# Minibinder mutations against PTS galactitol transporter subunit IIB

This site on the Lactobacillus PTS galactitol transporter subunit IIB mixes greasy side chains with serines, threonines, a glutamine and a lysine, many of them on loops. A binder has to cover the nonpolar patches without stranding the polar groups beside them.

Target sequence: MKKKLLYVCCGTGIATSTILNKKVTDIVSDLKIPFEIVQCTVADIPAKVASRRPDLIVSSTMISADIGDVPVVLGQSLLTGIGKEKTVAKIKEILEG

Starting minibinder, 88 residues: SRETRRAIRIAKRITRKLGTIEAVIEFIERLAEKGEELMELGLLLIAFAQEYLDGMLSDKLARMYGRRMGEIIRRNEREFEEVYALIQ

Co-folded model of the target and the binder:
């Protein structure tokens, strides 16, 4: 089985990225697939993607750096609860596809 | 583009008028009631406002948000203006 790699990132909000990491971990655990989540800052993302390309990035904000075609899901719905069902479905779709 | 710059100005005005992320979230709930695209606009506004209030909104990032928000506003102008009028 191939392990899925996810990055979870926020701008500068450490507490926000920890909350987002917990939300994403819970979602992906439901899929019962092997995975690794790496928590990082948006500033670190270009270097991290160049080193290890993830299957998905979940971010509290848009990523302005060029990262090619790595899928990015904005996680504000997970933080606020507004419209979270669509975001959960999108995450699962990307990881299962 | 003019559409992108207008969206950036609107987003900054909303953020300054409301003053806090909590107030922005309350406003966005009104947008979400109007439909799926305006719910997406609301989530973009929250992310924009966080970066703006934290002093982390670069010109490039602002344009990325403004491009998508501007498209949504143009396609949903009547419904957006109904909600936007409530805070002016």
């Amino acid at each position: 089985m191939k392990k899925k790699l996810l990055y979870v990132c926020c701008g500068t909000g450490i507490a926000t990225s920890t909350i987002l990491n917990k939300k994403v971990t819970d979602i992906v655990s439901d899929l019962k697939i092997p995975f690794e989540i790496v928590q990082c800052t948006v500033a670190d993302i270009p270097a991290k993607v160049a080193s290890r390309r993830p299957d998905l990035i979940v971010s509290s904000t848009m990523i302005s750096a060029d990262i090619g075609d790595v899928p990015v899901v904005l996680g504000q719905s997970l933080l606020t609860g507004i419209g979270k069902e669509k975001t959960v479905a999108k995450i699962k779709e990307i990881l299962e596809g | 583009s003019r559409e992108t710059r207008r969206a950036i100005r609107i987003a900054k005005r909303i953020t300054r008028k409301l003053g806090t992320i909590e107030a922005v979230i309350e406003f966005i709930e009104r947008l979400a009631e109007k439909g799926e695209e305006l719910m997406e606009l609301g989530l973009l506004l929250i992310a924009f406002a966080q970066e703006y209030l934290d002093g982390m909104l670069s010109d490039k990032l602002a344009r990325m948000y403004g491009r998508r928000m501007g498209e949504i506003i143009r396609r949903n102008e009547r419904e957006f203006e109904e909600v936007y009028a409530l805070i002016q």

All structures and binding effects here are computed predictions, not measurements. Each design is made from the parent, the best design so far, and compared with it.

## M39Q

M39Q, in helix 3, sharply lowers predicted affinity. The parent's methionine lies against target I82 and G83, whereas the mutant cannot be placed reliably. Glutamine has a similar reach, but its amide probably suits this nonpolar patch poorly.

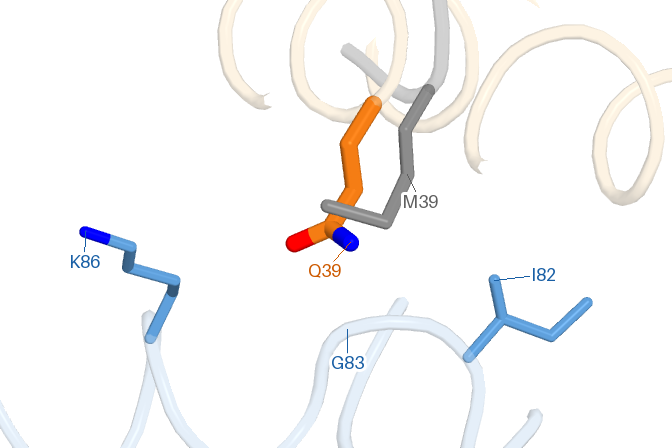
M39Q beside target I82, G83 and K86, with the old side chain gray, the new one orange and target residues blue. Only one of the repeated predictions is pictured each time, with dashes for its possible hydrogen bonds; the text counts only contacts that most of the models share.

## L43S

With L43S in helix 3, predicted affinity increases, and this design becomes the parent. Leucine rests on target Q76 and S77; serine only grazes them, along with L74 and I82. Elsewhere, binder I25, E29 and A47 gain contacts with target T80, I82 and L74, respectively. In this background, the smaller side chain may let its neighbours settle closer.

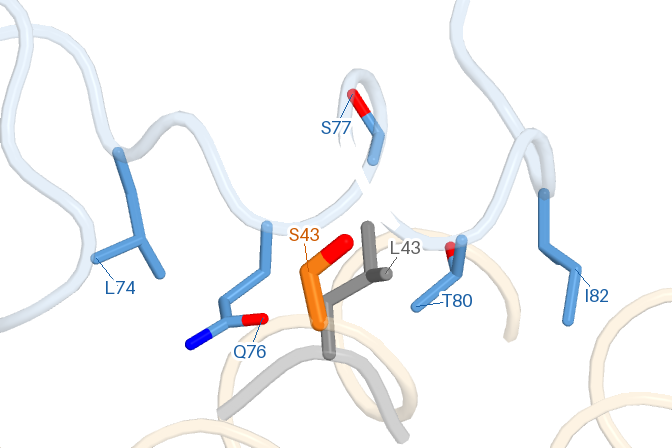
L43S with target L74, Q76, S77, T80 and I82.

## E29D, E36N and L61E

The design carrying E29D, E36N and L61E is far less likely to bind, by the model. In the parent, E29 meets target I82, E36 brushes target K86 and L61 covers target M62. No reliable complex emerges. A carboxylate against methionine is a plausible cause, though no mutation is isolated.

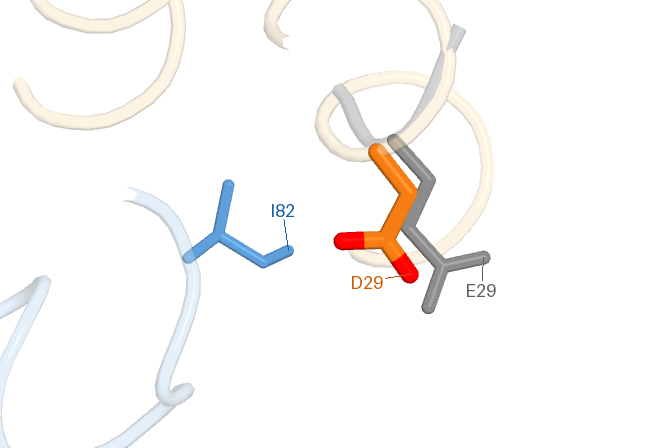
E29D near target I82, overlaid on the parent's pose.

## S43K, I46Y and E51D

Together, S43K, I46Y and E51D in helix 3 are predicted to be very harmful. The parent's S43 and I46 both sit by target Q76, while its E51 hydrogen-bonds to target T61. The mutant's placement is uncertain. Lysine and tyrosine may crowd the surface, and aspartate may fall short of the threonine.

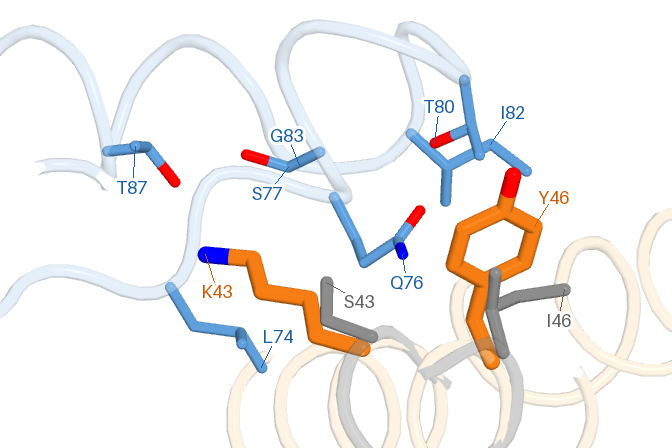
I46Y and S43K on the parent's pose, with target L74, Q76, S77, T80 and I82 among the residues drawn.

## E29S, E36W and L61V

With E29S, E36W and L61V, predicted affinity decreases steeply. The original residues touch target I82, K86 (lightly) and M62, respectively, and the model finds no dependable arrangement for their replacements. Shortening two side chains could cost packing, or the bulky tryptophan could be at fault.

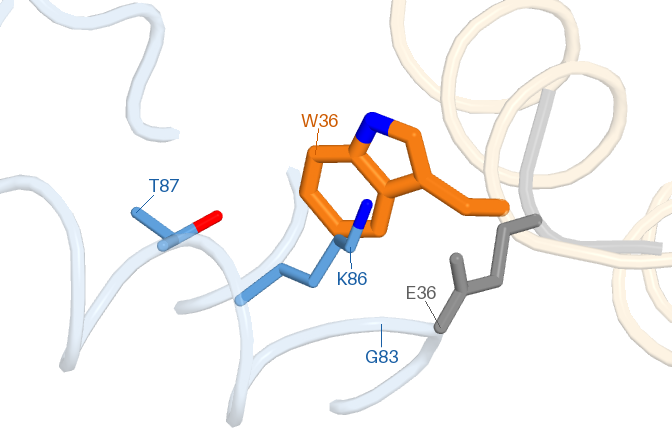
E36W superimposed on the parent's pose, near target G83, K86 and T87.

## I28L

For I28L in helix 2, predicted affinity is much lower. Both isomers pack against target I82, so the contacts do not explain the loss.

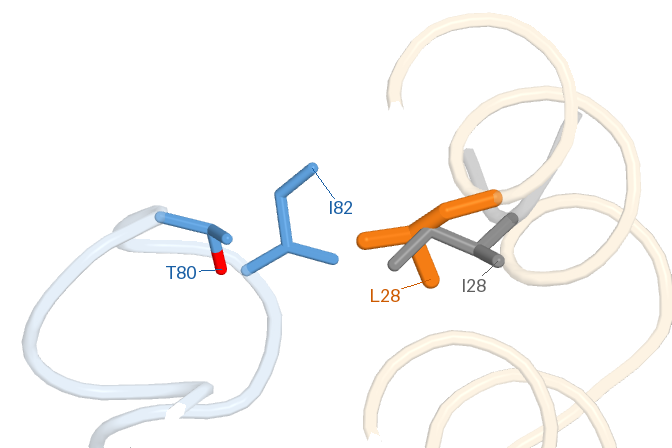
I28L beside target T80 and I82.

## L44V, K60Q and M64F

Combining L44V, K60Q and M64F makes the design much less likely to bind, by the model. The parent's L44 skims target M62 and L74. In helix 4, its K60 hydrogen-bonds to the backbone of target S64, and its M64 lies across target M62 and S64. The mutant has no trustworthy placement. It may miss the lysine's bond, or a rigid ring may fit badly where flexible methionine sits.

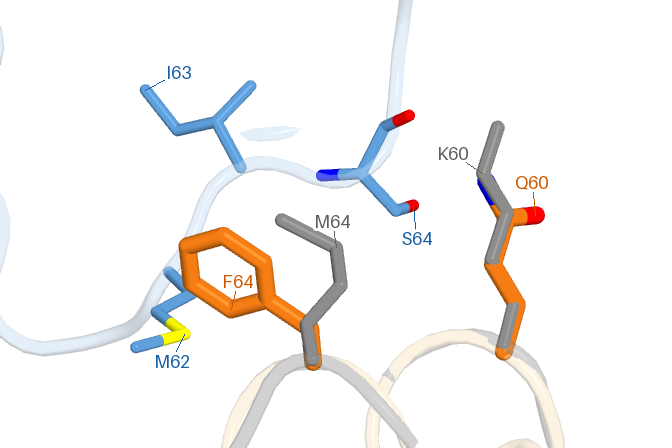
M64F and K60Q laid over the parent's pose, by target M62, I63 and S64.

## E29R

E29R in helix 2 is predicted to be helpful, and it joins L43S in the parent. Arginine leans on target I82 just as glutamate does. Its longer hydrocarbon stem may cover the isoleucine better, or the reversed charge may matter, but no new contact settles the question.

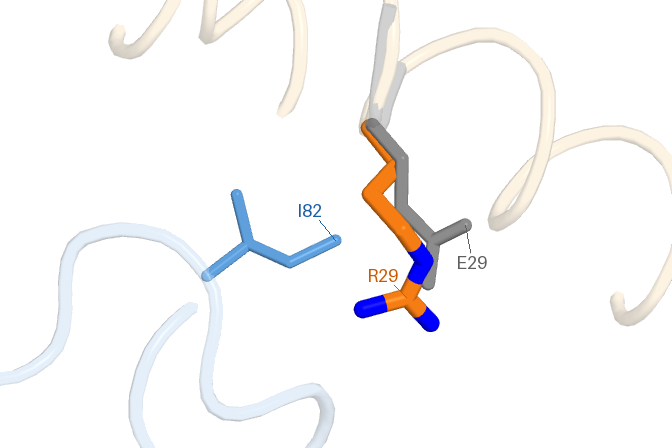
E29R next to target I82.

## L61I

L61I in helix 4 brings a large decrease in predicted affinity. Leucine covers target M62, whereas isoleucine meets target S64 instead. Branching closer to the backbone seems to trade a well-matched hydrophobic contact for a poorer one with a small polar residue.

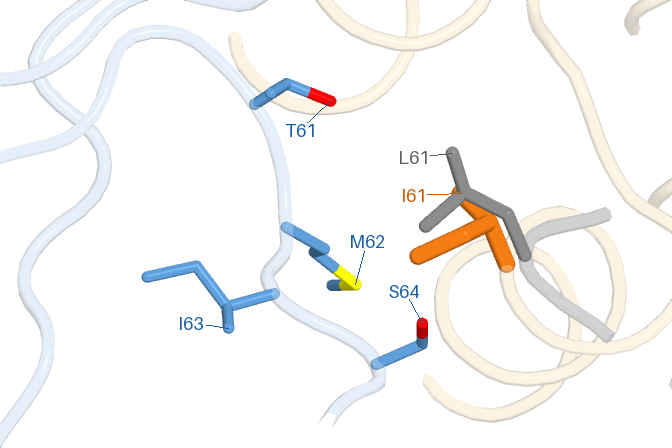
L61I with target T61, M62, I63 and S64.

## E36D

E36D in helix 3 is predicted to be harmless but offers no clear gain, so the parent keeps its glutamate. Either acid rests against target K86 and forms a salt bridge with it. The flexible lysine can presumably accommodate the shorter partner.

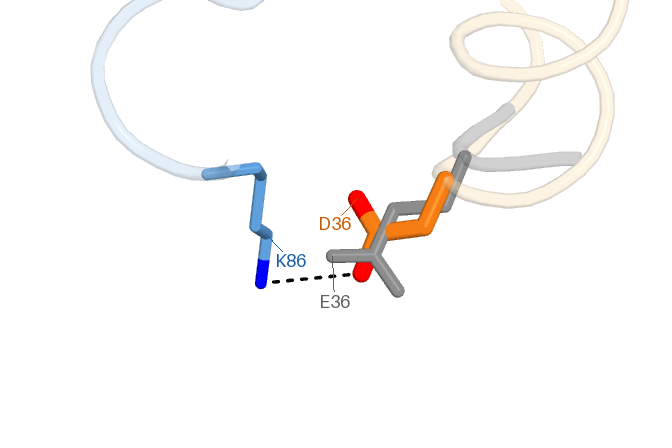
E36D beside target K86.

## I25H, Q50T and M64F

When I25H, Q50T and M64F are combined, predicted affinity is far lower. In the parent, I25 contacts target T80, Q50 hydrogen-bonds to target Q76, and M64 spans target M62 and S64. The new complex is too uncertain to interpret. Both designs containing M64F fare badly, which casts suspicion on the phenylalanine, but each has other mutations that could be responsible.

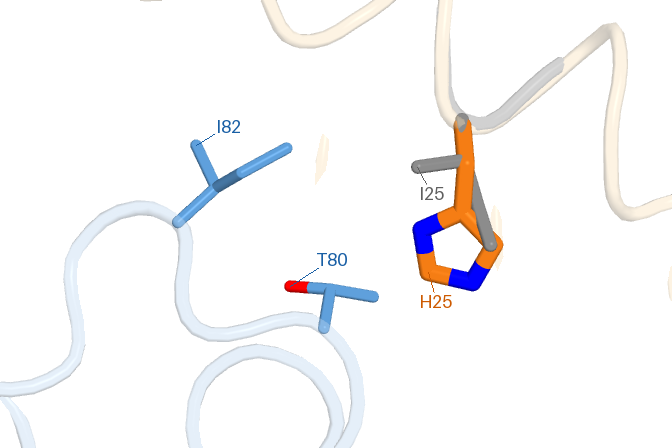
I25H on the parent's pose, near target T80 and I82.

## S43L

Restoring leucine with S43L leaves predicted affinity about unchanged, and the parent retains serine. Light contacts with target L74, Q76 and S77 give way to firmer packing against Q76, S77 and I82. Binder M39 and M64 pick up target I82 and I63, respectively, while binder A47 loses target L74. These shifts may offset one another. With R29 present, serine no longer shows its earlier advantage.

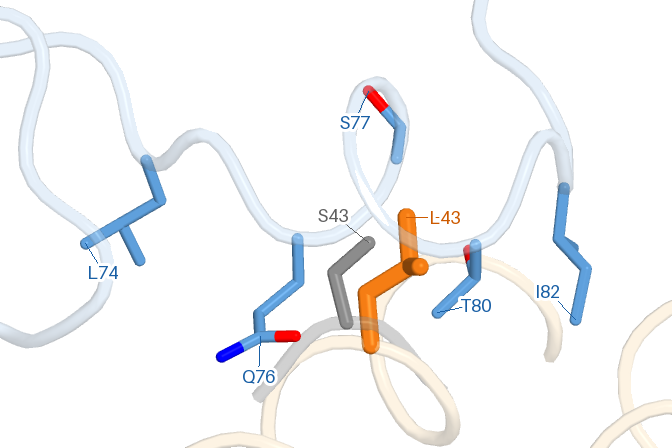
S43L among target L74, Q76, S77, T80 and I82.

## I28A, E36D and S43L

With I28A, E36D and S43L together, predicted affinity is higher, and all three pass into the parent. Alanine only brushes target I82, where isoleucine packs closely, and D36 keeps the salt bridge to target K86. L43 replaces serine's glancing contacts with packing against target Q76, S77 and I82, and binder M39 and M64 again gain target I82 and I63.

E36D and S43L are each about neutral alone, so the gain may come from I28A or from the combination. Perhaps alanine leaves room for other side chains around target I82, but I28A is not tested alone.

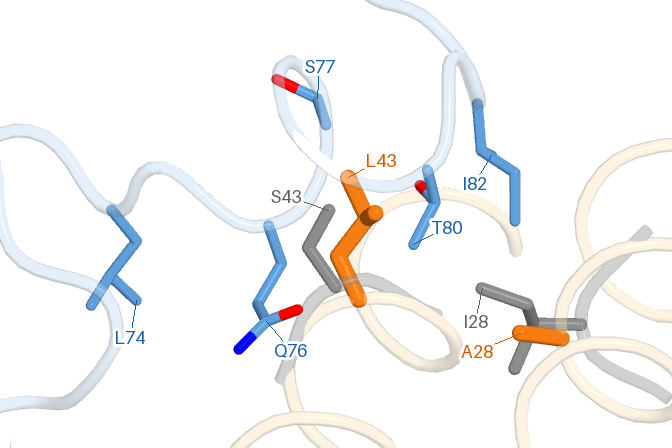
S43L and I28A with target L74, Q76, S77, T80 and I82.

## A47L, E51W and M64E

A47L, E51W and M64E are jointly predicted to be very harmful. L47 keeps alanine's contact with target Q76 and adds T61, while W51 meets target T12 instead of T61. E64 hydrogen-bonds to target S64 but gives up methionine's packing against target M62 and I63. Binder M39 and I46 also lose target I82 and Q76, respectively, and binder K60 loses its backbone hydrogen bond. Extra bulk on helix 3 may displace the binder, and the lost nonpolar cover could add to the cost.

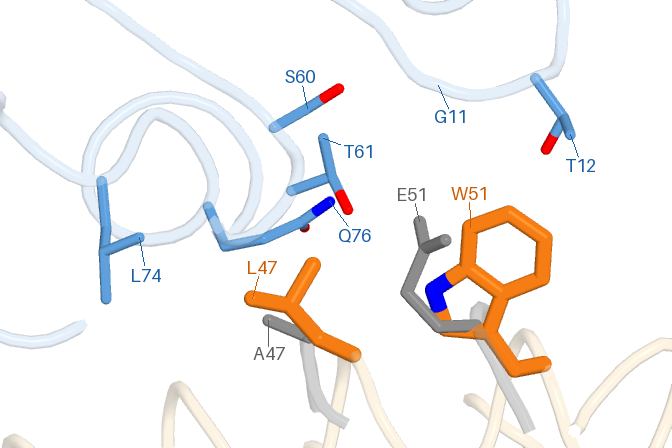
A47L and E51W near target G11, T12, S60, T61, L74 and Q76.

## A28R

The A28R design is far less likely to bind, by the model. The parent's alanine just reaches target I82, and the mutant cannot be positioned with confidence. A long, charged side chain probably fits poorly at a spot that is sensitive even to the difference between isoleucine and leucine.

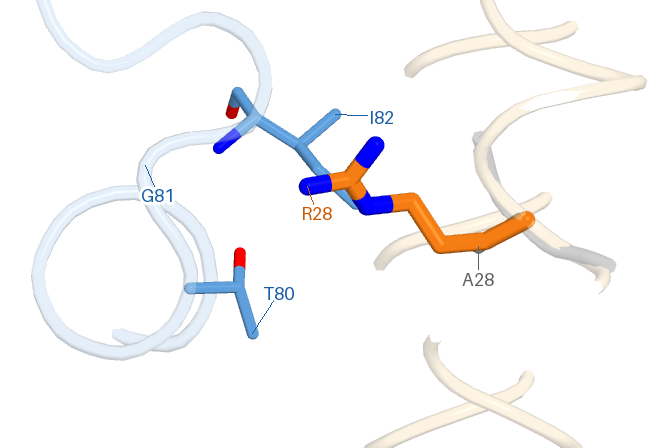
A28R overlaid on the parent's pose, by target T80, G81 and I82.

## L43F

With L43F, predicted affinity decreases greatly. Leucine nestles against target Q76, S77 and I82, whereas phenylalanine yields no reliable complex. Since both serine and leucine are accommodated here, the aromatic ring likely exceeds the available room.

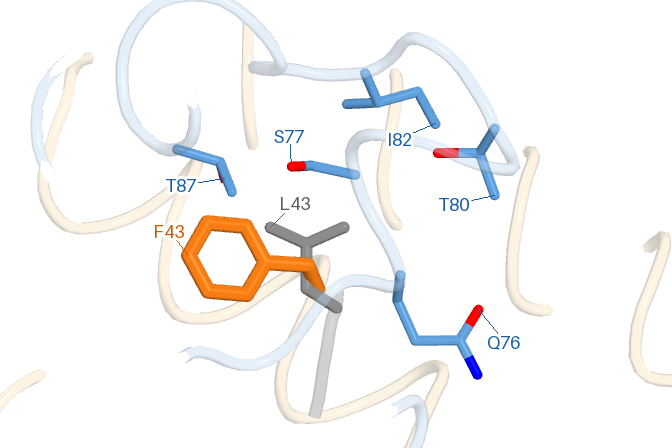
L43F on the parent's pose, with target Q76, S77, T80, I82 and T87.

## A28E, A32V and Y65I

A28E, A32V and Y65I give a much lower predicted affinity. Both of the parent's alanines, in helix 2, graze target I82. Its Y65 hydrogen-bonds to target T61 and the backbone of target M62, and also lies against that methionine. The mutant's arrangement is unresolved. Isoleucine lacks tyrosine's ring and hydroxyl, and the larger helix 2 residues may crowd the target, but these effects cannot be separated.

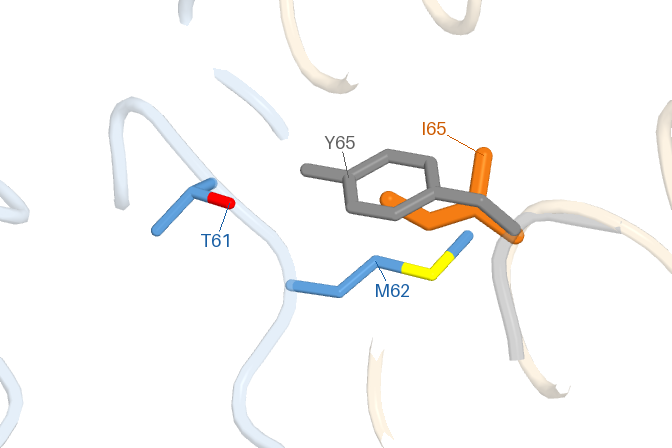
Y65I superimposed on the parent's pose, beside target T61 and M62.

## The final design: I28A, E29R and E36D

The best design overall carries I28A, E29R and E36D, with position 43 back at its original leucine. Its predicted affinity is far higher than that of the start, and its interface is modelled with confidence.

Final sequence: SRETRRAIRIAKRITRKLGTIEAVIEFARRLAEKGDELMELGLLLIAFAQEYLDGMLSDKLARMYGRRMGEIIRRNEREFEEVYALIQ

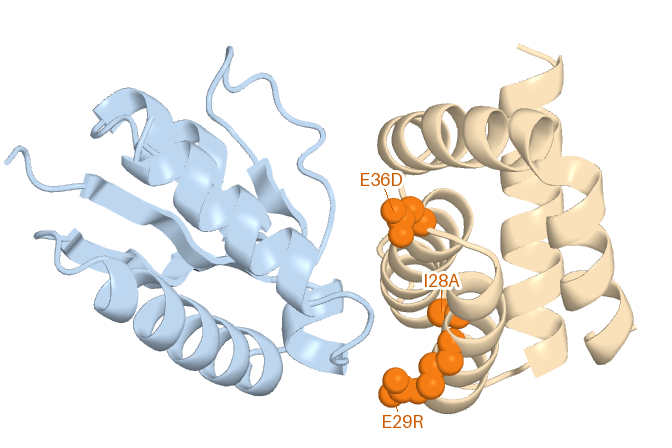
The whole final complex, with the target pale blue, the binder pale orange and the side chains that differ from the start as orange spheres.

## What this target wants from a binder

Around target I82, the predictions favor nonpolar packing of moderate size: methionine at binder position 39 and leucine at 43, although serine also serves at 43. On helix 2, they favor arginine over glutamate at 29 and, alongside D36 and L43, alanine at 28. Either acid at 36 can pair with target K86.

Along the target loop from T61 to S64, the favored design uses binder L61 and M64 for hydrophobic cover, K60 for a backbone hydrogen bond, and Y65 for both packing and hydrogen bonds. Of these positions, only 61 is tested alone, so support for the others is less direct.

The predictions argue against glutamine at binder position 39, phenylalanine at 43, leucine or arginine at 28, and isoleucine at 61. Shape appears to matter alongside polarity, since even a swap between isomers can sharply reduce predicted affinity.